The binder covers a mostly loop-built surface of a DUF2513 domain-containing protein from Bacillus. The patch mixes acidic side chains with proline and leucine, along with a pair of phenylalanines in a helical region. The binder is a nanobody of 118 residues, and both chains are numbered sequentially, so positions may differ from standard antibody numbering.

Target: MKRNIELQKEILLFLEEKEDIKPLPVECMNLPSITVEDTTDPNFIPLFYQVKLLKEEGLIEANISNGDCHTVFNLTSSGQDKVQFIKNDTLFNRTLDVFKKQALPITITLLADYAKSGSVILTV

Starting nanobody: EVQLVESGGGLVQPGGSLRLSCAASGYTSSIYSIGWYRQAPGKGREFVAAIYNVGYTKYADSVKGRFTISRDNSKNTVYLQMNSLRAEDTAVYYCAAILDPLPPRNYWGQGTQVTVSS

Computed backbone of the complex, before any changes:
């Protein structure tokens, strides 16, 4: 299973718009690029993997336990900061292009950190 | 071993109501979700509704506002209340339990026939 930066962007934007703090099953997120009808959908595992990666980055709050709870809650404080970068499509795409050209590891955190530092460097 | 027993199917007129039951036994305390699927003759099985262990409920667009899924935890039973039934709701309705989606461990009931006709 591979990291999917565009799907991770969609997950973060969805969770920013979520208006409660209740647990939501992973497959019940409303995402533009993917529909997961239930946990038997072949897209469930790939989607769950992106949630796992975002939790490991500290960007989302989720419960990923021994197979009987696969839920998301909200963005963390760090996730809220990173989502502001994602909303800036020009900066996001420019930063992503730099990483692709240099074959750098691509994560939301690395892109956002470079964009903050690289935005200052590029303007000087 | 999880066992699922559906009941409540039958013949009903358009606009009528039925209540389906799914009684689960075995490892019910570890069930991730219980859902209803339906299959009309010559067609694929389609999702209808699900209730999750965290209490969240999900519905297919075609049944929203007409069907209600609920759970009686004291009996390990899930219900599907079907109101305002239409001819296109005619199908065999299957209960399914997901114990662990990673990897998915699915258990299916044998199905109950719902027929909506004048």
């Amino acid at each position: 299973m591979k990291r999917n930066i565009e799907l991770q962007k969609e997950i973060l934007l969805f969770l920013e718009e979520k208006e409660d703090i209740k647990p939501l099953p992973v497959e019940c997120m409303n995402l533009p690029s993917i529909t997961v009808e239930d946990t038997t959908d072949p897209n469930f595992i790939p989607l769950f993997y992106q949630v796992k990666l975002l939790k490991e980055e500290g960007l989302i709050e989720a419960n990923i336990s021994n197979g009987d709870c696969h839920t998301v809650f909200n963005l963390t404080s760090s996730g809220q900061d990173k989502v502001q970068f994602i909303k800036n499509d020009t900066l996001f795409n420019r930063t992503l292009d730099v990483f692709k050209k240099q074959a750098l590891p691509i994560t939301i955190t690395l892109l956002a950190d470079y964009a903050k530092s690289g935005s200052v460097i590029l303007t000087v | 071993e999880v066992q699922l027993v559906e009941s409540g199917g039958g013949l009903v007129q358009p606009g009528g109501s039925l209540r389906l039951s799914c009684a689960a036994s075995g490892y019910t305390s570890s069930i991730y979700s219980i859902g209803w699927y339906r299959q009309a003759p010559g067609k694929g099985r389609e999702f209808v509704a699900a209730i999750y262990n965290v209490g969240y409920t999900k519905y297919a667009d075609s049944v929203k506002g007409r069907f209600t899924i609920s759970r009686d935890n004291s009996k390990n039973t899930v219900y599907l209340q079907m109101n305002s039934l239409r001819a296109e709701d005619t199908a065999v309705y299957y209960c399914a339990a997901i114990l662990d989606p990673l990897p998915p461990r699915n258990y299916w009931g044998q199905g109950t026939q719902v027929t909506v006709s004048s």

Every structure and effect described here is computed, with nothing measured at the bench. Each mutant is built on the current lead, the best design so far, and compared with it.

What happens with Y52→N in CDR2 and L102→V in CDR3?

Prediction: The mutant comes out behind. In the starting design, Y52 lies against the target's P25, E27 and C28 and hydrogen-bonds to E27, while L102 touches the target's F44, I45, F48 and H70. Both replacements are smaller and may cover less surface, but no reliable pose emerges to show which matters.

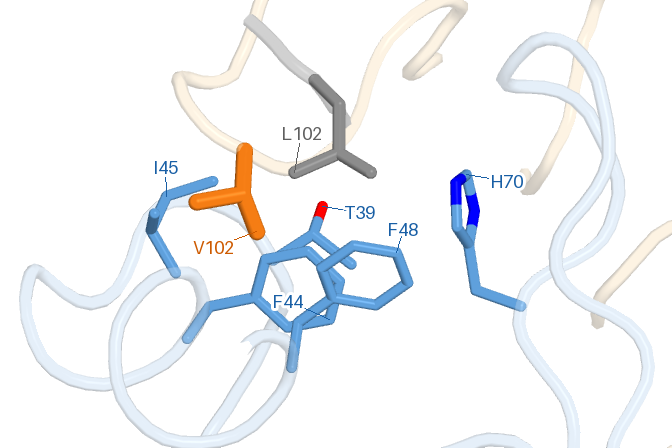
L102→V on the earlier pose near target F44, I45 and F48, with the old side chain gray, the new one orange and target residues blue. Dashes in these pictures mark polar contacts in a single prediction; some don't hold up in repeat predictions, and the text doesn't count them.

How does P101→R in CDR3 fare?

Prediction: It comes out about level. Proline rests on the target's T39, F44 and H70, whereas arginine only grazes G67 and H70. The binder's D100 gains contacts with target D68 and C69, but its L102 leaves target F44, so gains and losses may cancel. Proline stays.

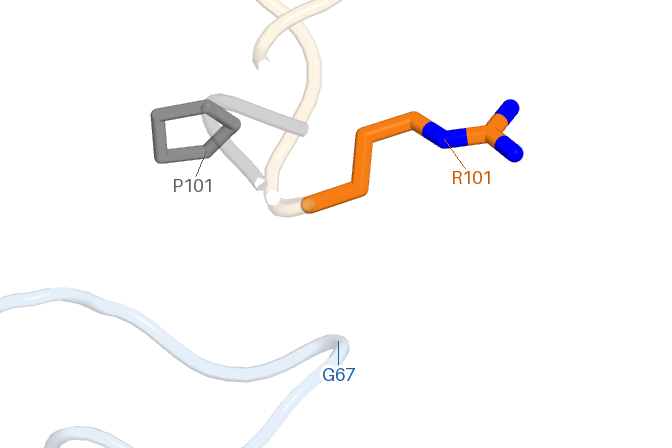
P101→R beside target G67, with the old binder laid onto the new pose.

What about Y32→W in CDR1?

Prediction: Tryptophan comes out far ahead and becomes the current lead. Like tyrosine, it hydrogen-bonds to the target's E27 and packs against E27 and H70, but it trades contact with T39 and D68 for P25. Its broader ring plausibly suits the flat proline and histidine surfaces. CDR3 also finds new contacts through I98, D100 and P104, although P101 loses some and Y52 gives up its hydrogen bond.

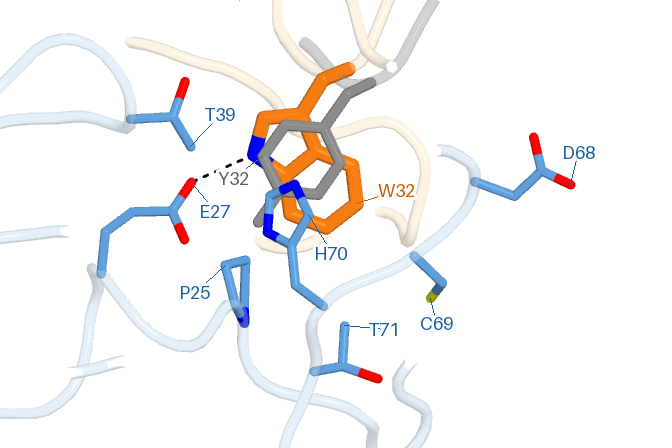
Y32→W among target P25, E27, T39 and H70.

And W32→S at the same position?

Prediction: This mutant falls far behind. Serine touches only the target's C69, abandoning P25, E27 and H70. The binder's Y52 recovers its bond to target E27, apparently a poor substitute for a large ring.

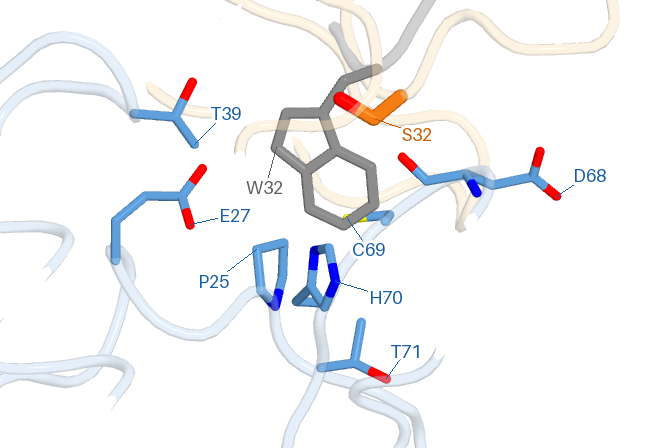
W32→S near target P25, E27, C69 and H70.

What do S33→R in CDR1 and N106→H in CDR3 do together?

Prediction: The pair comes out ahead, and both mutations join the current lead. S33 had no steady partner, while arginine forms a salt bridge with the target's D38 and a hydrogen bond to the E37 backbone. N106 only brushed target T40, while histidine packs against it and hydrogen-bonds to D38. Both offer donors to an acidic loop, though their shares of the gain cannot be separated.

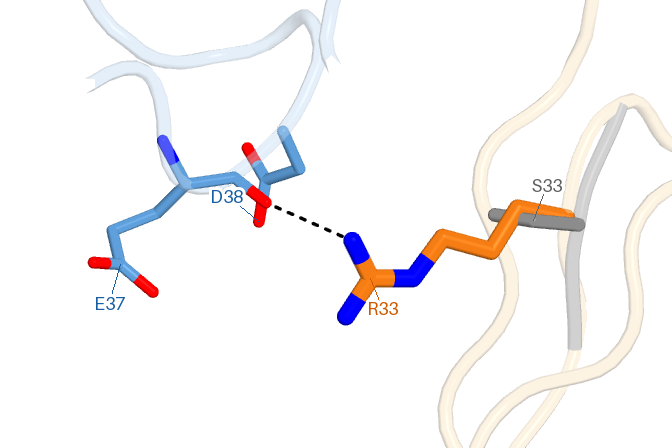
S33→R beside target E37 and D38.

What if P101→R is now paired with P103→N in CDR3?

Prediction: This combination moves ahead and is carried forward. In the current lead, P101 rests only on the target's G67. Arginine lies against F44, F48, G67 and H70, and hydrogen-bonds to the backbone of I64, N66, G67 and C69. Its long, donor-rich side chain seems suited to aromatic rings beside exposed backbone. The binder's S30 and W32 gain hydrogen bonds, while R33 loses its salt bridge and backbone bond.

Position 103 has no steady contact before or after. Since P101→R alone made little difference earlier, the gain may depend on removing the nearby proline or on the mutations adopted in between.

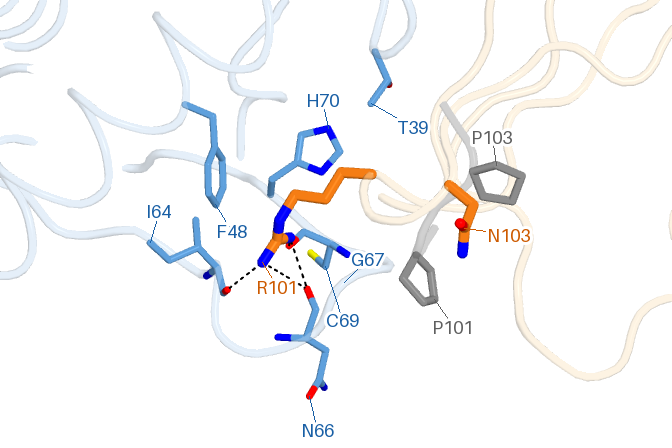
P101→R and P103→N with target F48, I64, N66, G67 and C69, the old binder laid onto the new pose.

How does Y56→M in CDR2 compare?

Prediction: Methionine lands far behind. Tyrosine covers the target's L24, P25 and C28. Methionine keeps C28 but otherwise meets F14 and N30 as the pose shifts, and the binder's W32 loses its hold on target E27. A flat ring here may help seat the whole nanobody.

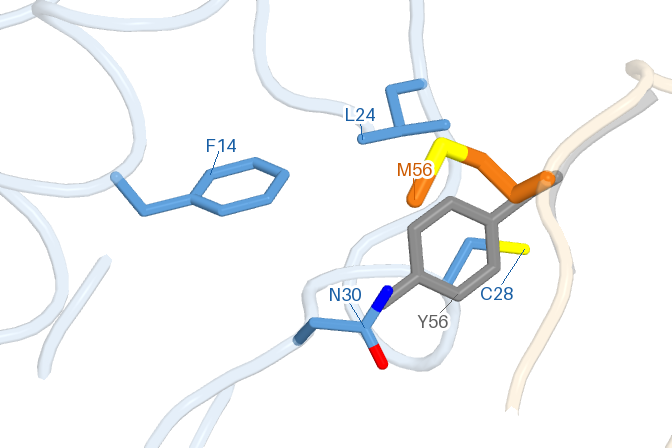
Y56→M near target F14, L24, C28 and N30, with the old binder laid onto the new pose.

What follows from R101→P with R105→Y, both in CDR3?

Prediction: The mutant comes out far behind. Proline touches the target's T39, G67 and H70, but loses arginine's backbone bonds and its contact with F44 and F48. Position 105 skims target T40 either way, so the change at 101 is the likelier cause, though it is not isolated.

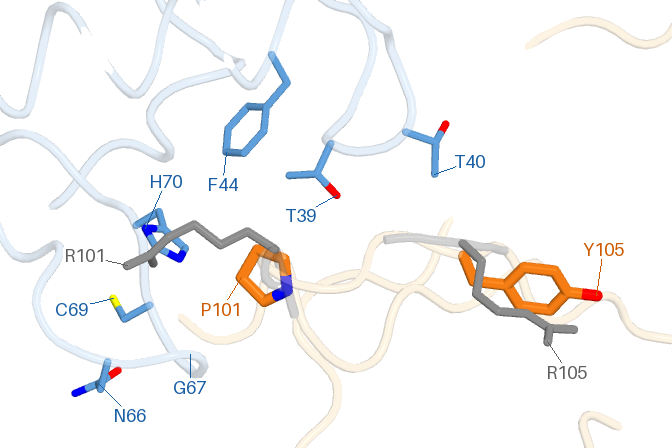
R101→P and R105→Y with target T40, F44, G67 and H70.

What about Y52→P in CDR2 with P104→Y in CDR3?

Prediction: These leave the design far behind. In the current lead, Y52 covers the target's P25, E27 and C28, and P104 rests on T39 and T40. Moving a proline in or out can reshape a loop, but without a dependable pose the cause remains open.

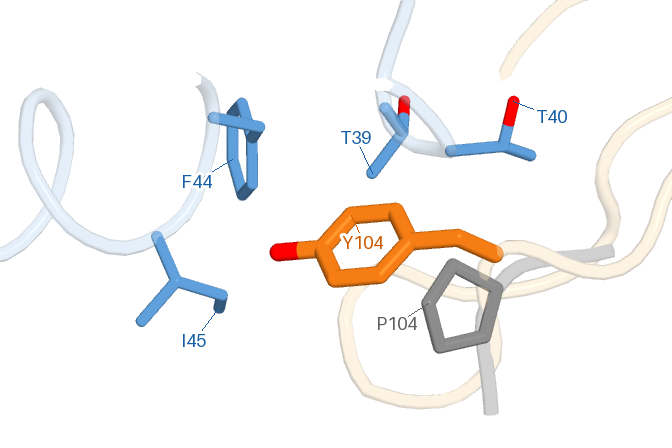
P104→Y on the earlier pose, near target T39 and T40.

How does Y52→K do alone?

Prediction: Lysine also finishes far behind, with no trustworthy pose. A positive charge might seem a match for the target's E27, but tyrosine also packs against P25 and C28. This single mutation suggests that the ring matters more than an opposite charge.

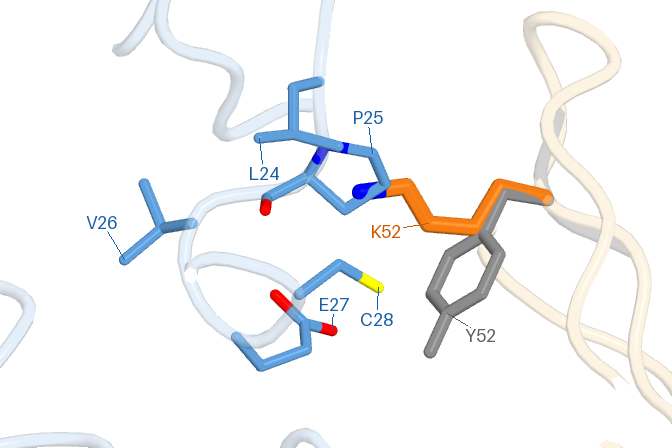
Y52→K on the earlier pose, near target P25, E27 and C28.

What happens when R33→Y in CDR1 accompanies R101→P?

Prediction: The result is far behind the current lead. Tyrosine packs on the target's D38, as arginine did. Proline meets target T39, D68 and H70 but again lacks the backbone bonds and phenylalanine contacts, and the binder's S30 and W32 lose contacts too. That repeated pattern points toward position 101, without clearing Y33.

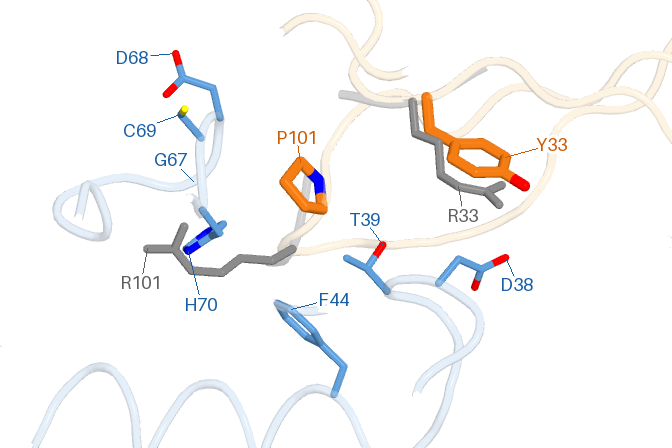
R101→P and R33→Y with target D38, T39, F44 and H70.

And R101→G together with L102→V?

Prediction: This pair comes out behind. Glycine retains the backbone-to-backbone bond with the target's G67, but arginine's other contacts vanish. Valine only brushes G67, where leucine packed, and the binder's D100 sits close to the like-charged target D68. Any of these could contribute.

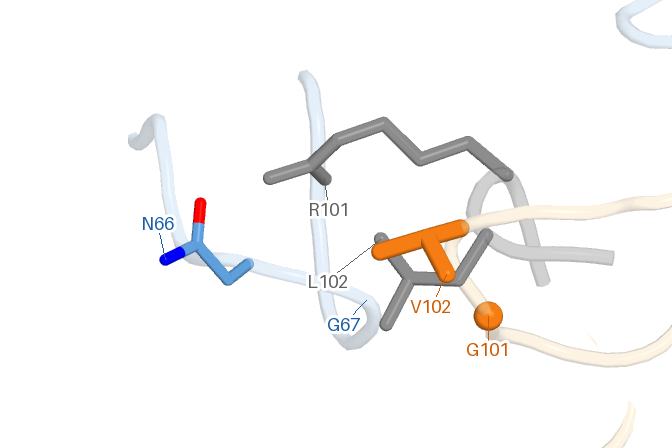
R101→G and L102→V beside target N66 and G67, with the old binder laid onto the new pose.

What is the effect of K58→R in CDR2 with R105→L?

Prediction: The mutant trails far behind. Arginine keeps lysine's hydrogen bond to the target's E37 backbone and adds contact with C28, while position 105 still just grazes T40. The binder's W32 loses its bond to target T39, but these small changes do not explain so large a drop.

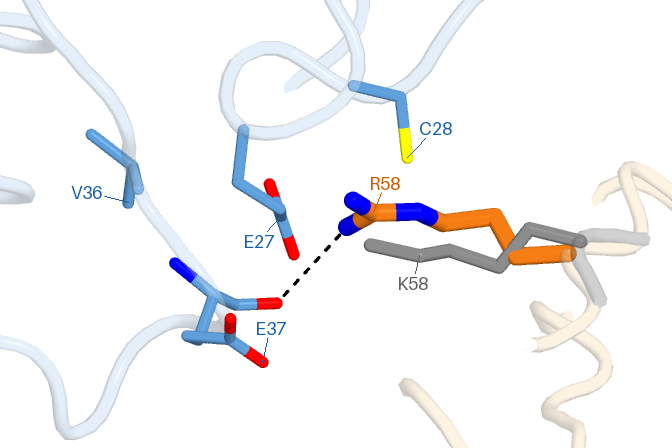
K58→R near target C28 and E37.

Where do Y56→R and the CDR3 mutation I98→P leave the design?

Prediction: It comes out far behind, and its placement is uncertain. Y56 had covered the target's L24, P25 and C28, and I98 had lain along D38, T39 and T40. Putting charge on a nonpolar patch or constraining CDR3 with proline could each be responsible.

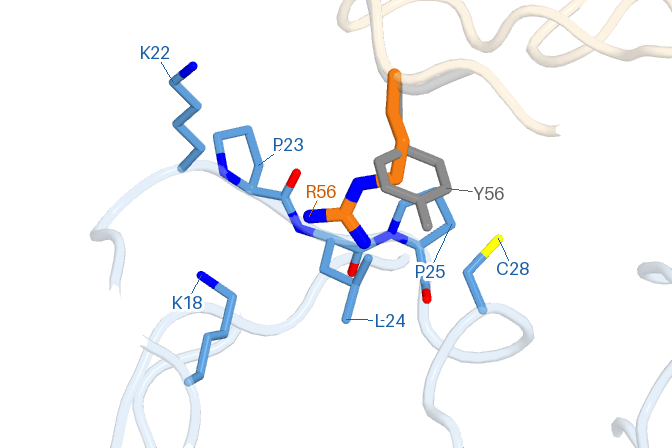
Y56→R on the earlier pose, near target L24, P25 and C28.

What does D100→N in CDR3 change?

Prediction: The two designs come out roughly even, so aspartate stays. Both side chains pack against the target's D68, and removing the like charge brings no clear benefit. The binder's R33 regains its salt bridge to target D38, while S30 loses its bond to D68.

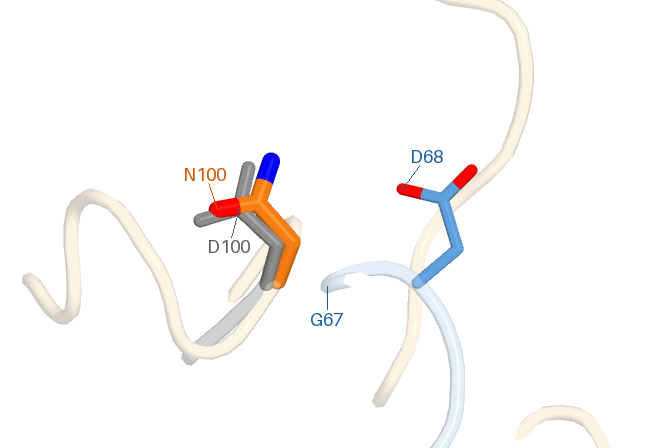
D100→N beside target G67 and D68.

How do K58→Y and R105→H fare together?

Prediction: They come out far behind, with no credible pose. K58 had bonded to the target's E37 backbone, which a rigid ring may be unable to reach in the same way. R105 scarcely met target T40, yet every mutant that changes it does poorly, always alongside another mutation, so an indirect role remains possible.

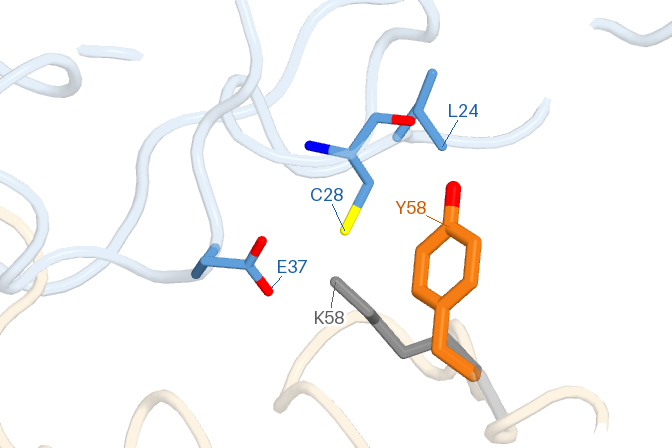
K58→Y on the earlier pose, near target L24, C28 and E37.

The best design overall carries Y32→W, S33→R, P101→R, P103→N and N106→H. It comes out far ahead of the start in the prediction, with a confidently modelled interface.

Final nanobody: EVQLVESGGGLVQPGGSLRLSCAASGYTSSIWRIGWYRQAPGKGREFVAAIYNVGYTKYADSVKGRFTISRDNSKNTVYLQMNSLRAEDTAVYYCAAILDRLNPRHYWGQGTQVTVSS

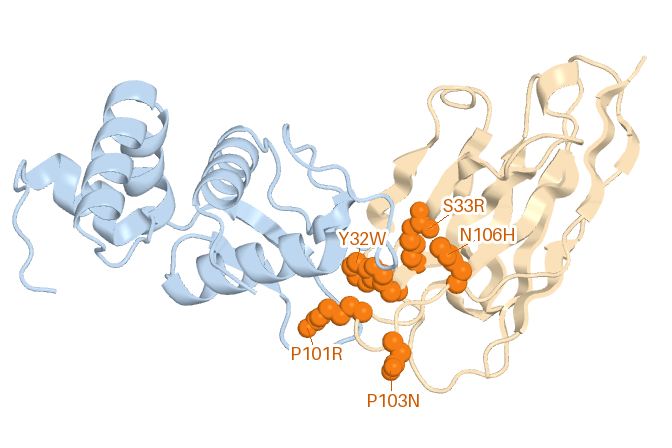
The final complex, with the target pale blue, the binder pale orange and side chains that differ from the start as orange spheres.

Against this target, the predictions favor aromatic rings over the stretch from L24 to C28: tryptophan at binder position 32, which also reaches target H70, and tyrosines at 52 and 56. These have the clearest support from single mutations. They also favor arginine at binder position 101, in the company of N103, where it meets the target's F44 and F48 and the backbone between I64 and C69. Around the target's acidic E37 and D38, the preferred design presents hydrogen-bond donors from binder Y37, K58 and H106, with R33 packed alongside and I98 and P104 covering target T39 and T40.

The predictions argue against a small side chain at binder position 32, replacing either CDR2 tyrosine with a flexible chain, and stripping arginine from 101 once it is seated. Changes at 58 and 105 call for caution, though neither was tested alone. Charge matching by itself seems a weak guide on this surface, where shape and backbone hydrogen bonds appear to count for more.